Interviewer: How does a small protein hold on to a surface that mixes an exposed strand edge, hydrophobic patches and many positive charges? Our target is a DUF4102 domain-containing protein: MALTDLAIRHARLLGKAYRLSDCHGLYIQVNPSGSKLWYLKFRFGNKKNRMALGPYPLISLVLAREKQADRRRLILEGINPAEKRREEKRGGEPLYTLSPWRANGSPAT

The starting minibinder is: GDEEEEDDEDWENNPDIVEIPMETDDREEKRRALRRLAERAGSPEAAEAAEDMLEFFLAELEARRRARQ

The predicted pose of the binder on its target:
């Protein structure tokens, strides 16, 4: 295994953001503010894409890898994970928001 | 306003963000990446922190290699 929880906890805060890569396009970005955010790089339809997966440590390394595997499965099925997330916000059950407002990019605005 | 605020700009080619390849066992690749990070840090303290991080990551790699034997 490439990235470990121990390595993430020992990541130092620097004056600039940097990234620690894991496998299959998953990485964590360490920001100067102290935040550590998970992202997934992927390709779909000949385009490079990136999705935010959430903050560390709320989203653990194990969970981030599970989220990455789920997105890879969607890609193999021909489904764009970014578009699916947008559709779920707009017309379906939100995966991670429980707001009674519509979460599909139509915020309380 | 959605979770894609970072958007589709040149996120992969941002020259200010160094990516450390933790997924490889290549010690020299990690050293090169962290040297780039230290050079971009802009202060002696940040450069020292980056080097401390490198020492820790290399030690962890060695420990994992031993655990596999």
């Amino acid at each position: 295994m490439a990235l470990t929880d121990l390595a993430i906890r020992h990541a130092r805060l620097l004056g600039k953001a940097y990234r620690l890569s894991d496998c299959h396009g998953l990485y964590i970005q360490v920001n100067p503010s102290g935040s550590k955010l998970w992202y997934l790089k992927f390709r779909f339809g000949n385009k490079k894409n990136r999705m935010a997966l959430g903050p560390y440590p709320l989203i653990s390394l194990v969970l981030a890898r599970e989220k990455q595997a789920d997105r890879r499965r969607l890609i193999l099925e021909g489904i764009n994970p970014a578009e699916k997330r947008r559709e779920e916000k707009r017309g379906g059950e939100p995966l991670y928001t429980l707001s009674p407002w519509r979460a599909n990019g139509s915020p309380a605005t | 306003g959605d979770e894609e605020e970072e958007d589709d700009e040149d996120w992969e080619n941002n020259p200010d963000i160094v990516e450390i390849p933790m997924e490889t066992d290549d010690r020299e690749e990690k050293r090169r990446a962290l040297r780039r990070l230290a050079e971009r840090a802009g202060s002696p303290e940040a450069a020292e922190a980056a080097e401390d991080m490198l020492e820790f990551f290399l030690a962890e790699l060695e420990a994992r290699r031993r655990a596999r034997q």

Designer: It has to satisfy backbone hydrogen bonds and cover hydrophobic groups without burying unpaired charges. The complexes here are models, and every binding outcome is a prediction drawn from them, not a measurement. Each round makes replacements in the parent, the best design so far. Residues are the binder's unless we call them the target's.

Interviewer: Round one is L37R, R40N and E60Q. Helical L37 rests on target L14 and Y18, R40 grazes target K16, and E60 hydrogen-bonds to target T4. Is the variant a stronger binder?

Designer: No, it is predicted to be far weaker, with no reliable placement. Putting charge against a hydrophobic patch may be responsible, though no replacement is isolated.

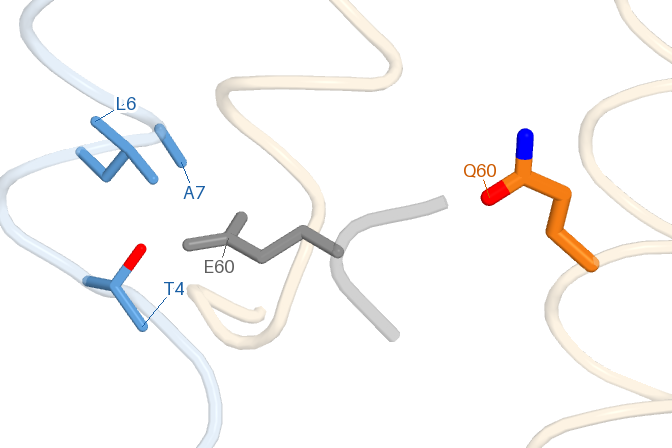
E60Q is overlaid on the parent's pose near target T4, L6 and A7, with the old side chain gray, the new orange and target residues blue. The close-ups each come from a single predicted structure, whose polar contacts are dashed; the description keeps to bonds found in a majority of the models.

Interviewer: Next are M22R, L37W and R64Y. Loop residue M22 lies against target L3 and L20, L37 against target L14 and Y18, and R64 hydrogen-bonds to the backbone of target M1 and A2. Gain or loss?

Designer: A large predicted loss, with no convincing complex. Added charge or bulk may not fit these hydrophobic contacts.

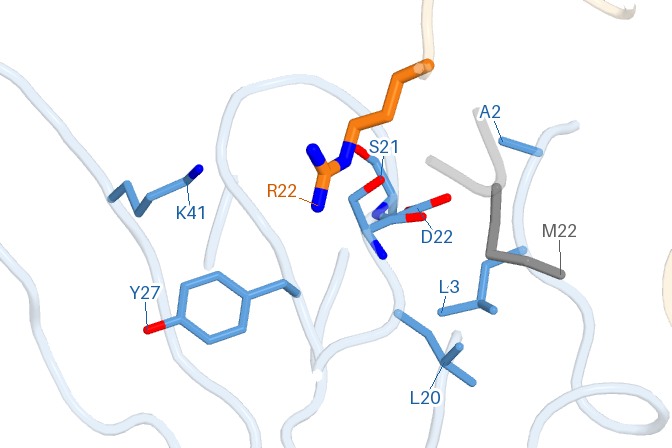
M22R is overlaid on the parent's pose near target L3, L20 and S21.

Interviewer: Now E12K and E60L. Loop residue E12 forms a salt bridge with target K48, and E60, on the second helix, bonds to target T4. Up, down or flat?

Designer: Up, in the prediction, so this becomes the parent. K12 has no lasting contact, while L60 meets target L6 and A7. Leucine plausibly suits that nonpolar helix surface, though either replacement could contribute.

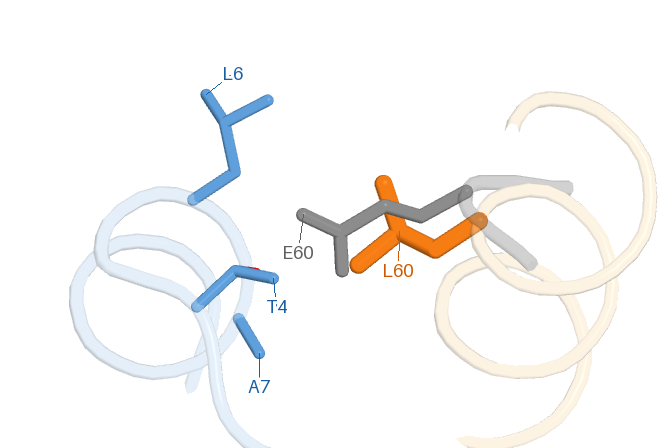
E60L is shown with target T4, L6 and A7.

Interviewer: Take W11Q and M22L. Loop residue W11 touches target K41, K48, N49 and R50; M22 spans target L3 and L20. The pair would impair recognition: true?

Designer: True, modelled recognition suffers. Q11 makes no stable contact, and L22 keeps target L20 and the bond to target S21 but misses target L3. Either loss could matter.

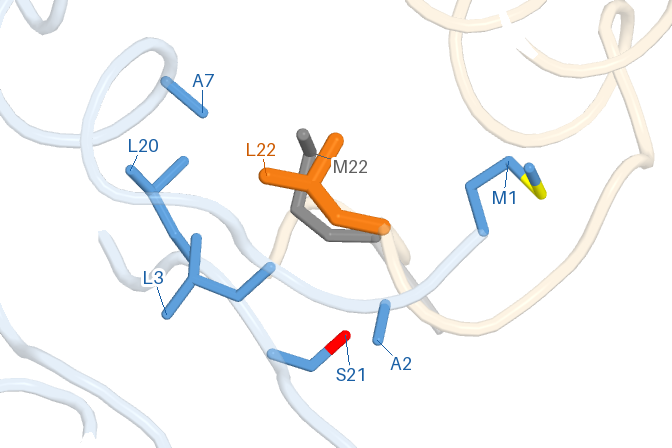
M22L is shown with target L3, L20 and S21.

Interviewer: Of the residues changed by E4Q, D10L and K30L, only D10, in the loop, holds a contact, with target K48. Would these disrupt binding?

Designer: No, they enhance predicted binding and are carried forward. L10 lies against target R50, perhaps using the arginine's hydrocarbon stem. Q4 skims target K47 to N49, and L30 stays unengaged. I20 loses target Y18 and E23 loses target D22, so the contacts explain the gain only partly.

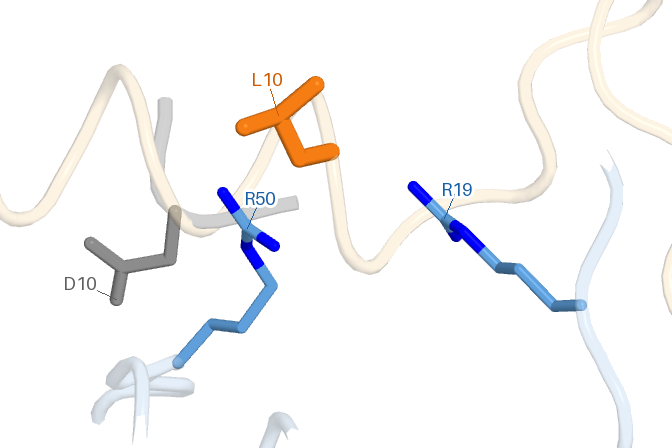
D10L is shown with target R19 and R50, the old binder overlaid on the new pose.

Interviewer: M53I and F57L alter the second helix, where M53 meets target A11, R12 and Y18, and F57 meets target A7 and L20. Would they hurt the grip?

Designer: Yes, the computed grip is far weaker, with no dependable pose. Both remain hydrophobic, which suggests that shape and reach matter too.

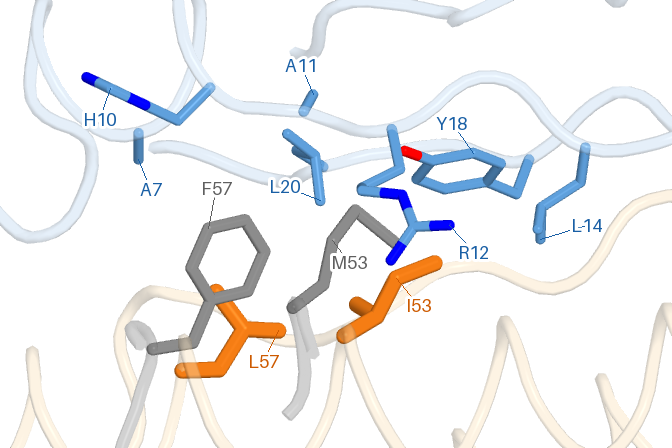
M53I and F57L are shown with target A7, A11, R12, Y18 and L20.

Interviewer: What about F56M and F57H? F56 covers target L6 and H10, beside F57 on target A7 and L20. Stronger than the parent?

Designer: No, far weaker by prediction. M56 keeps only target H10, H57 keeps only target A7, and L60 loses target A7. The phenylalanines probably supply nonpolar coverage that these side chains cannot.

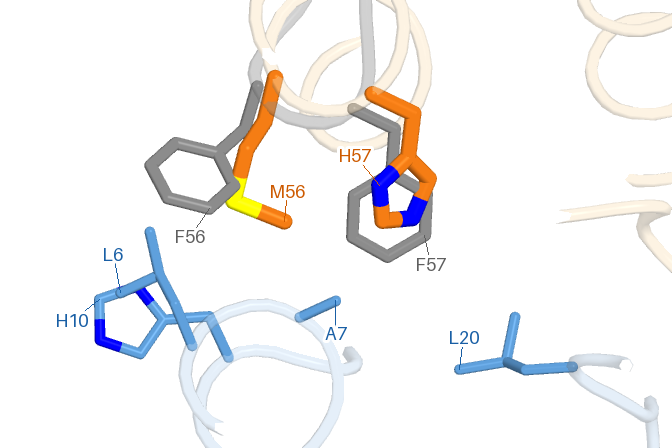
F56M and F57H are shown with target L6, A7, H10 and L20.

Interviewer: I20T comes alone. This strand residue pairs its backbone with target R19 and S21 and rests on target L20. Gain or loss?

Designer: A large computed loss, leaving the placement uncertain. Threonine branches like isoleucine but is smaller and polar, so strand pairing seems to need hydrophobic support.

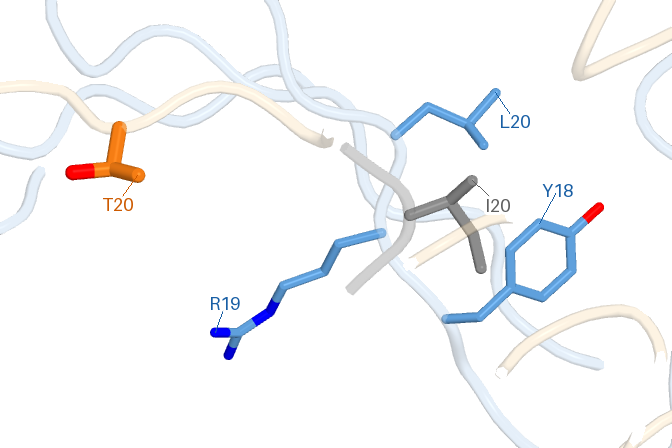
I20T is overlaid on the parent's pose near target Y18, R19 and L20.

Interviewer: A50V changes a second-helix alanine that only just reaches target L14. Up, down or flat?

Designer: Predicted binding goes up, and we have a new parent. V50 sits against target L14, its extra methyl groups probably filling space that alanine leaves open.

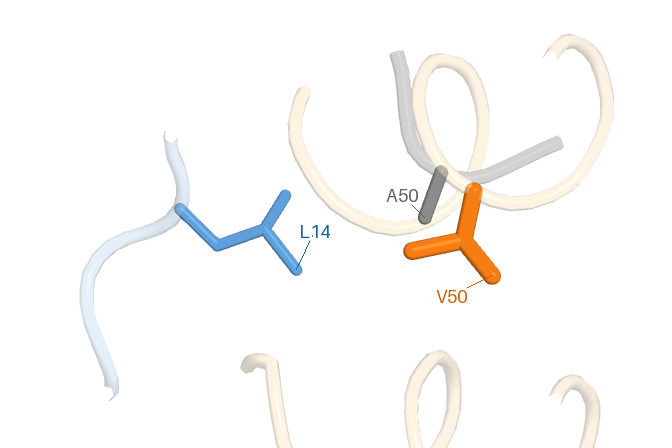
A50V is shown with target L14.

Interviewer: Consider D7N, I17V and L60S. D7 brushes target R50, loop residue I17 lies on target Y18 and R19, and L60 touches target A7. Is it true that recognition would be impaired?

Designer: True, according to the model. N7 and V17 preserve those contacts, while S60 lets go. Losing the leucine is the likeliest cause, apparently outweighing a new backbone pairing between M22 and target S21.

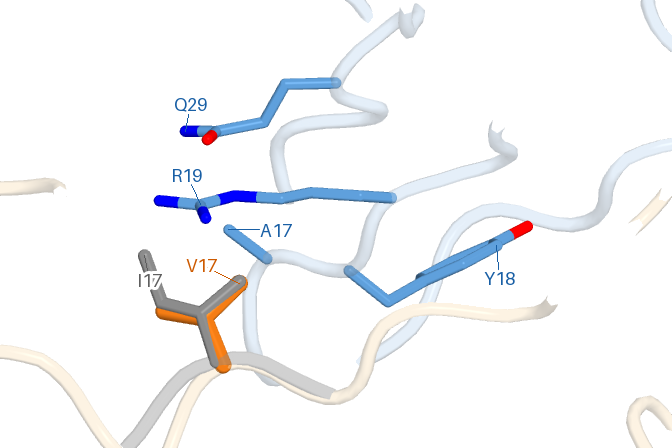
I17V is shown with target A17, Y18 and R19.

Interviewer: M22T replaces just the methionine spanning target L3 and L20. Would that disrupt binding?

Designer: Yes, predicted binding falls. T22 touches target L3 and bonds to the backbone of target S21, but misses target L20. Leucine keeps the opposite half of that patch, so methionine's length may let it cover both.

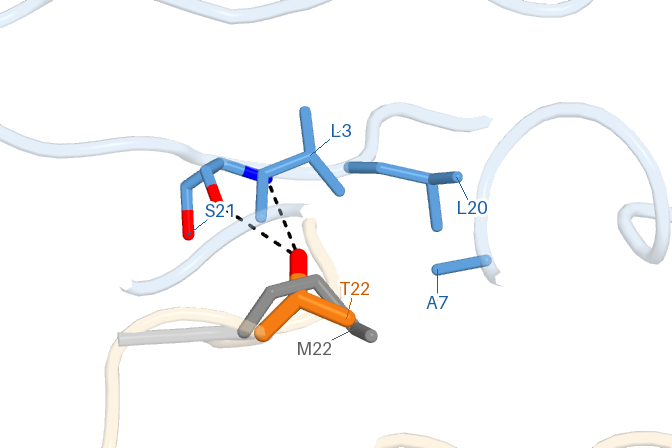
M22T is shown with target L3, L20 and S21.

Interviewer: Now D7E, M22V and M53F. D7 grazes target R50, M22 covers target L3 and L20, and M53 meets target A11, R12 and Y18. Would the grip suffer?

Designer: Yes, it is expected to weaken greatly, and no trustworthy pose emerges. Short valine or rigid phenylalanine may fit poorly where flexible methionine can adapt.

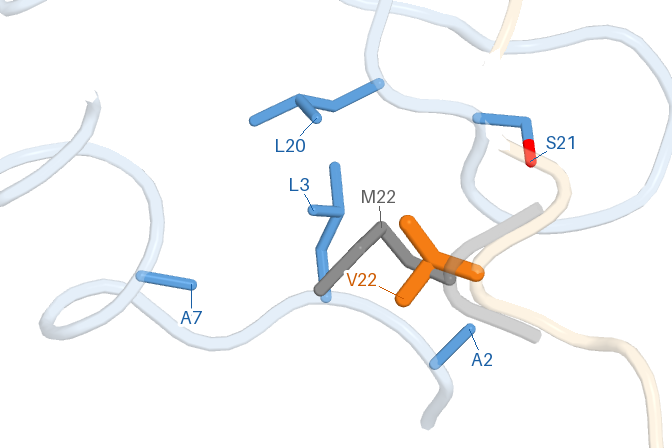
M22V is shown with target L3, L20 and S21.

Interviewer: This round brings E6D, E19V and A46Q. E6 has no regular partner, strand residue E19 touches target R19 and forms a salt bridge with target K41, and A46 skims target L14. A stronger binder?

Designer: No, a far weaker one in the model, and the pose moves. D6 and V19 hold no contacts, Q46 meets target F44, and W11 trades target F42 for R50. The missing salt bridge may help anchor the parent's strand.

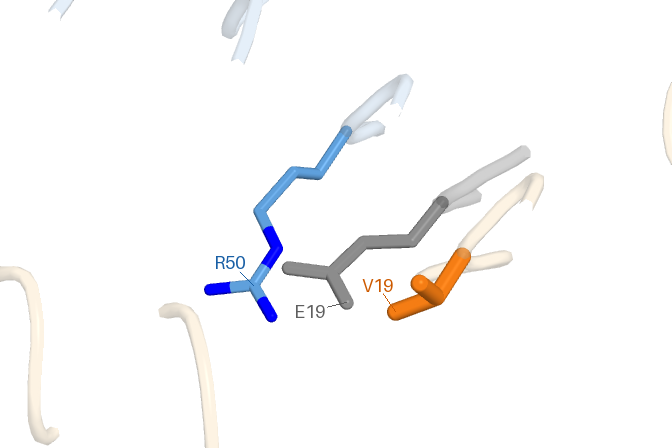
E19V is shown with target R50, the old binder overlaid on the new pose.

Interviewer: And Q4G with R64A? Q4 now has no lasting contact, and R64 only brushes target M1 and A2. Gain or loss?

Designer: Neither, by prediction, so the parent stays. G4 grazes target K48 and N49, and A64 meets target M1. L10 and M22 pick up contacts without evident benefit. Both replaced side chains seem peripheral.

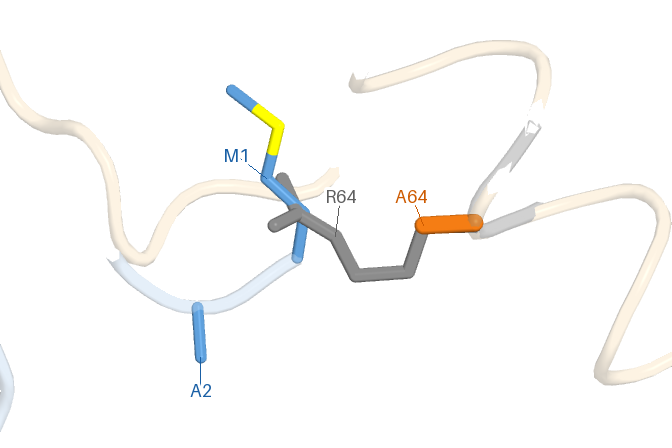
R64A is shown with target M1 and A2.

Interviewer: E3D and E23R change loop residues. E3 is unengaged, while E23 hydrogen-bonds to target S21. Up, down or flat?

Designer: Sharply down in the prediction, with no reliable complex. Reversing a charge beside the paired strand is the more plausible cause, though it is not isolated.

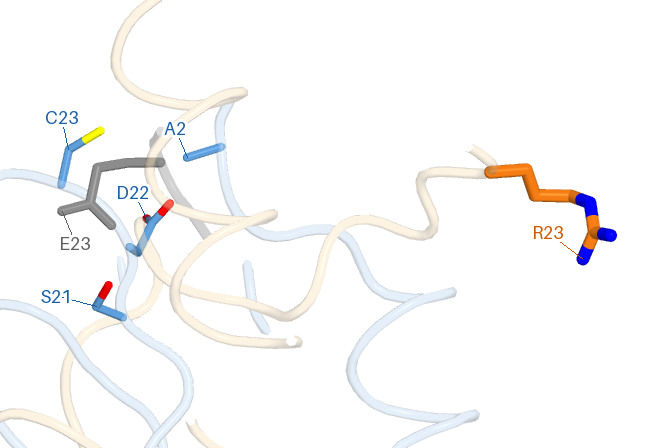
E23R is overlaid on the parent's pose near target S21, D22 and C23.

Interviewer: Take M22S, L37M and V50Q. M22 covers target L3 and L20, L37 meets target L14 and Y18, and V50 shares target L14. Recognition would be impaired: true?

Designer: True, severely so in the model, which finds no settled placement. Two hydrophobic side chains turn polar, probably weakening both patches.

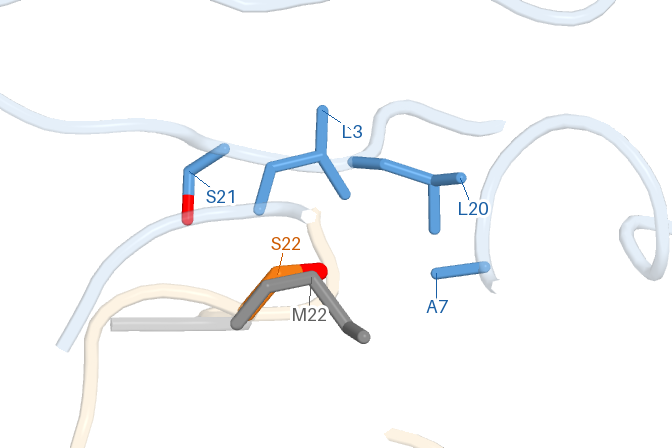
M22S is shown with target L3, L20 and S21.

Interviewer: Next come W11P and A41Q. W11 lies against target K41, F42, R43, K48 and N49; A41, on the first helix, has no stable contact. Would they disrupt binding?

Designer: No, computed binding improves, making this the parent. P11 merely grazes target R50, but Q41 rests on target L14 and hydrogen-bonds to the backbone of target G15 and K16. Its amide may secure that loop, while proline may stiffen the binder's own. The two effects cannot be separated.

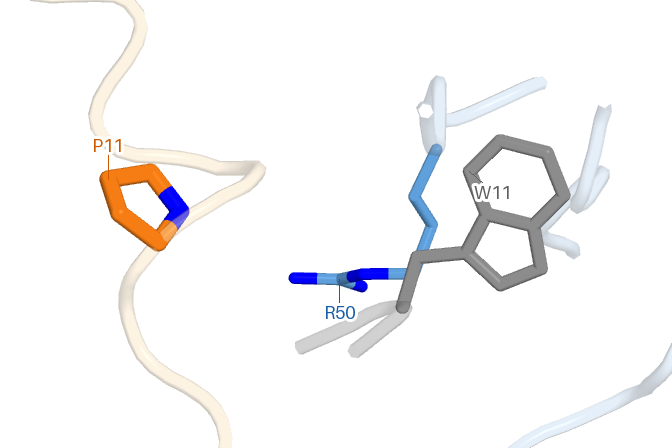
W11P is shown with target R50, the old binder overlaid on the new pose.

Interviewer: Now G1T, I20E and E23F. G1 is unengaged, I20 pairs with the target strand and touches target L20, and E23 bonds to target S21. Would they hurt the grip?

Designer: Yes, predicted binding is far weaker, without a credible pose. As with threonine, a polar group at position 20 probably undermines hydrophobic packing, and losing E23 may add to that.

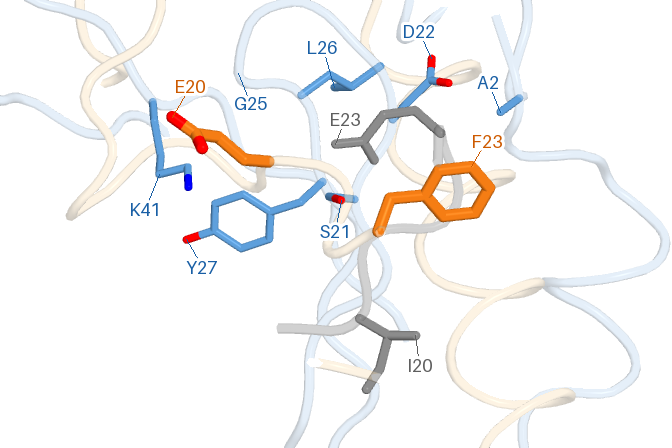
I20E and E23F are overlaid on the parent's pose near target S21, D22, Y27 and K41.

Interviewer: With L10V and I17E, the old leucine touches target Y39 and R50, and the isoleucine target A17, Y18 and R19. Is the variant stronger?

Designer: No, it is modelled as weaker. Neither new residue holds a contact. Valine may be too short, and glutamate may prefer water to that surface.

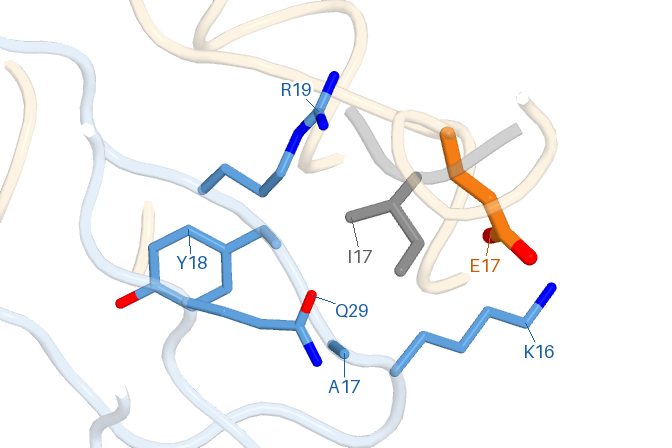
I17E is shown with target A17, Y18 and R19.

Interviewer: Which design comes out best overall?

Designer: The one from round seventeen, predicted to bind far better than the start. It carries E4Q, D10L, W11P, E12K, K30L, A41Q, A50V and E60L: GDEQEEDDELPKNNPDIVEIPMETDDREELRRALRRLAERQGSPEAAEAVEDMLEFFLALLEARRRARQ

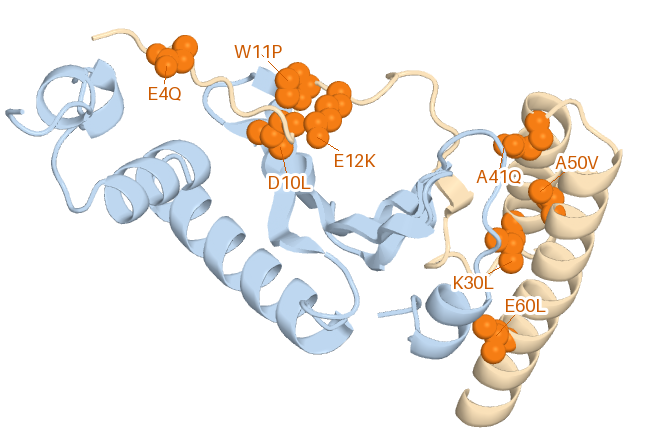
The final complex shows the target in pale blue and the binder in pale orange, with side chains that differ from the start as orange spheres.

Interviewer: So what does this target want from a binder?

Designer: The predictions favor backbone pairing with target R19 and S21, supported by hydrophobic I20 and by long, flexible M22 across target L3 and L20. Alongside, they favor E19 facing target K41 and E23 bonding to target S21.

On the helices, they favor hydrophobic L37 and V50 around target L14, Q41 reaching the neighboring backbone, and M53, F56, F57 and L60 covering the target's surface from L6 to R12. Nonpolar L10 and I17 appear useful in the loop, while tryptophan at 11 and arginine at 64 can be given up in some combinations.

The evidence is cleanest at positions 20, 22 and 50, each changed alone. The models argue against polar or charged groups at the hydrophobic contacts, against dropping the acids at 19 and 23, and against assuming that one hydrophobic shape can stand in for another.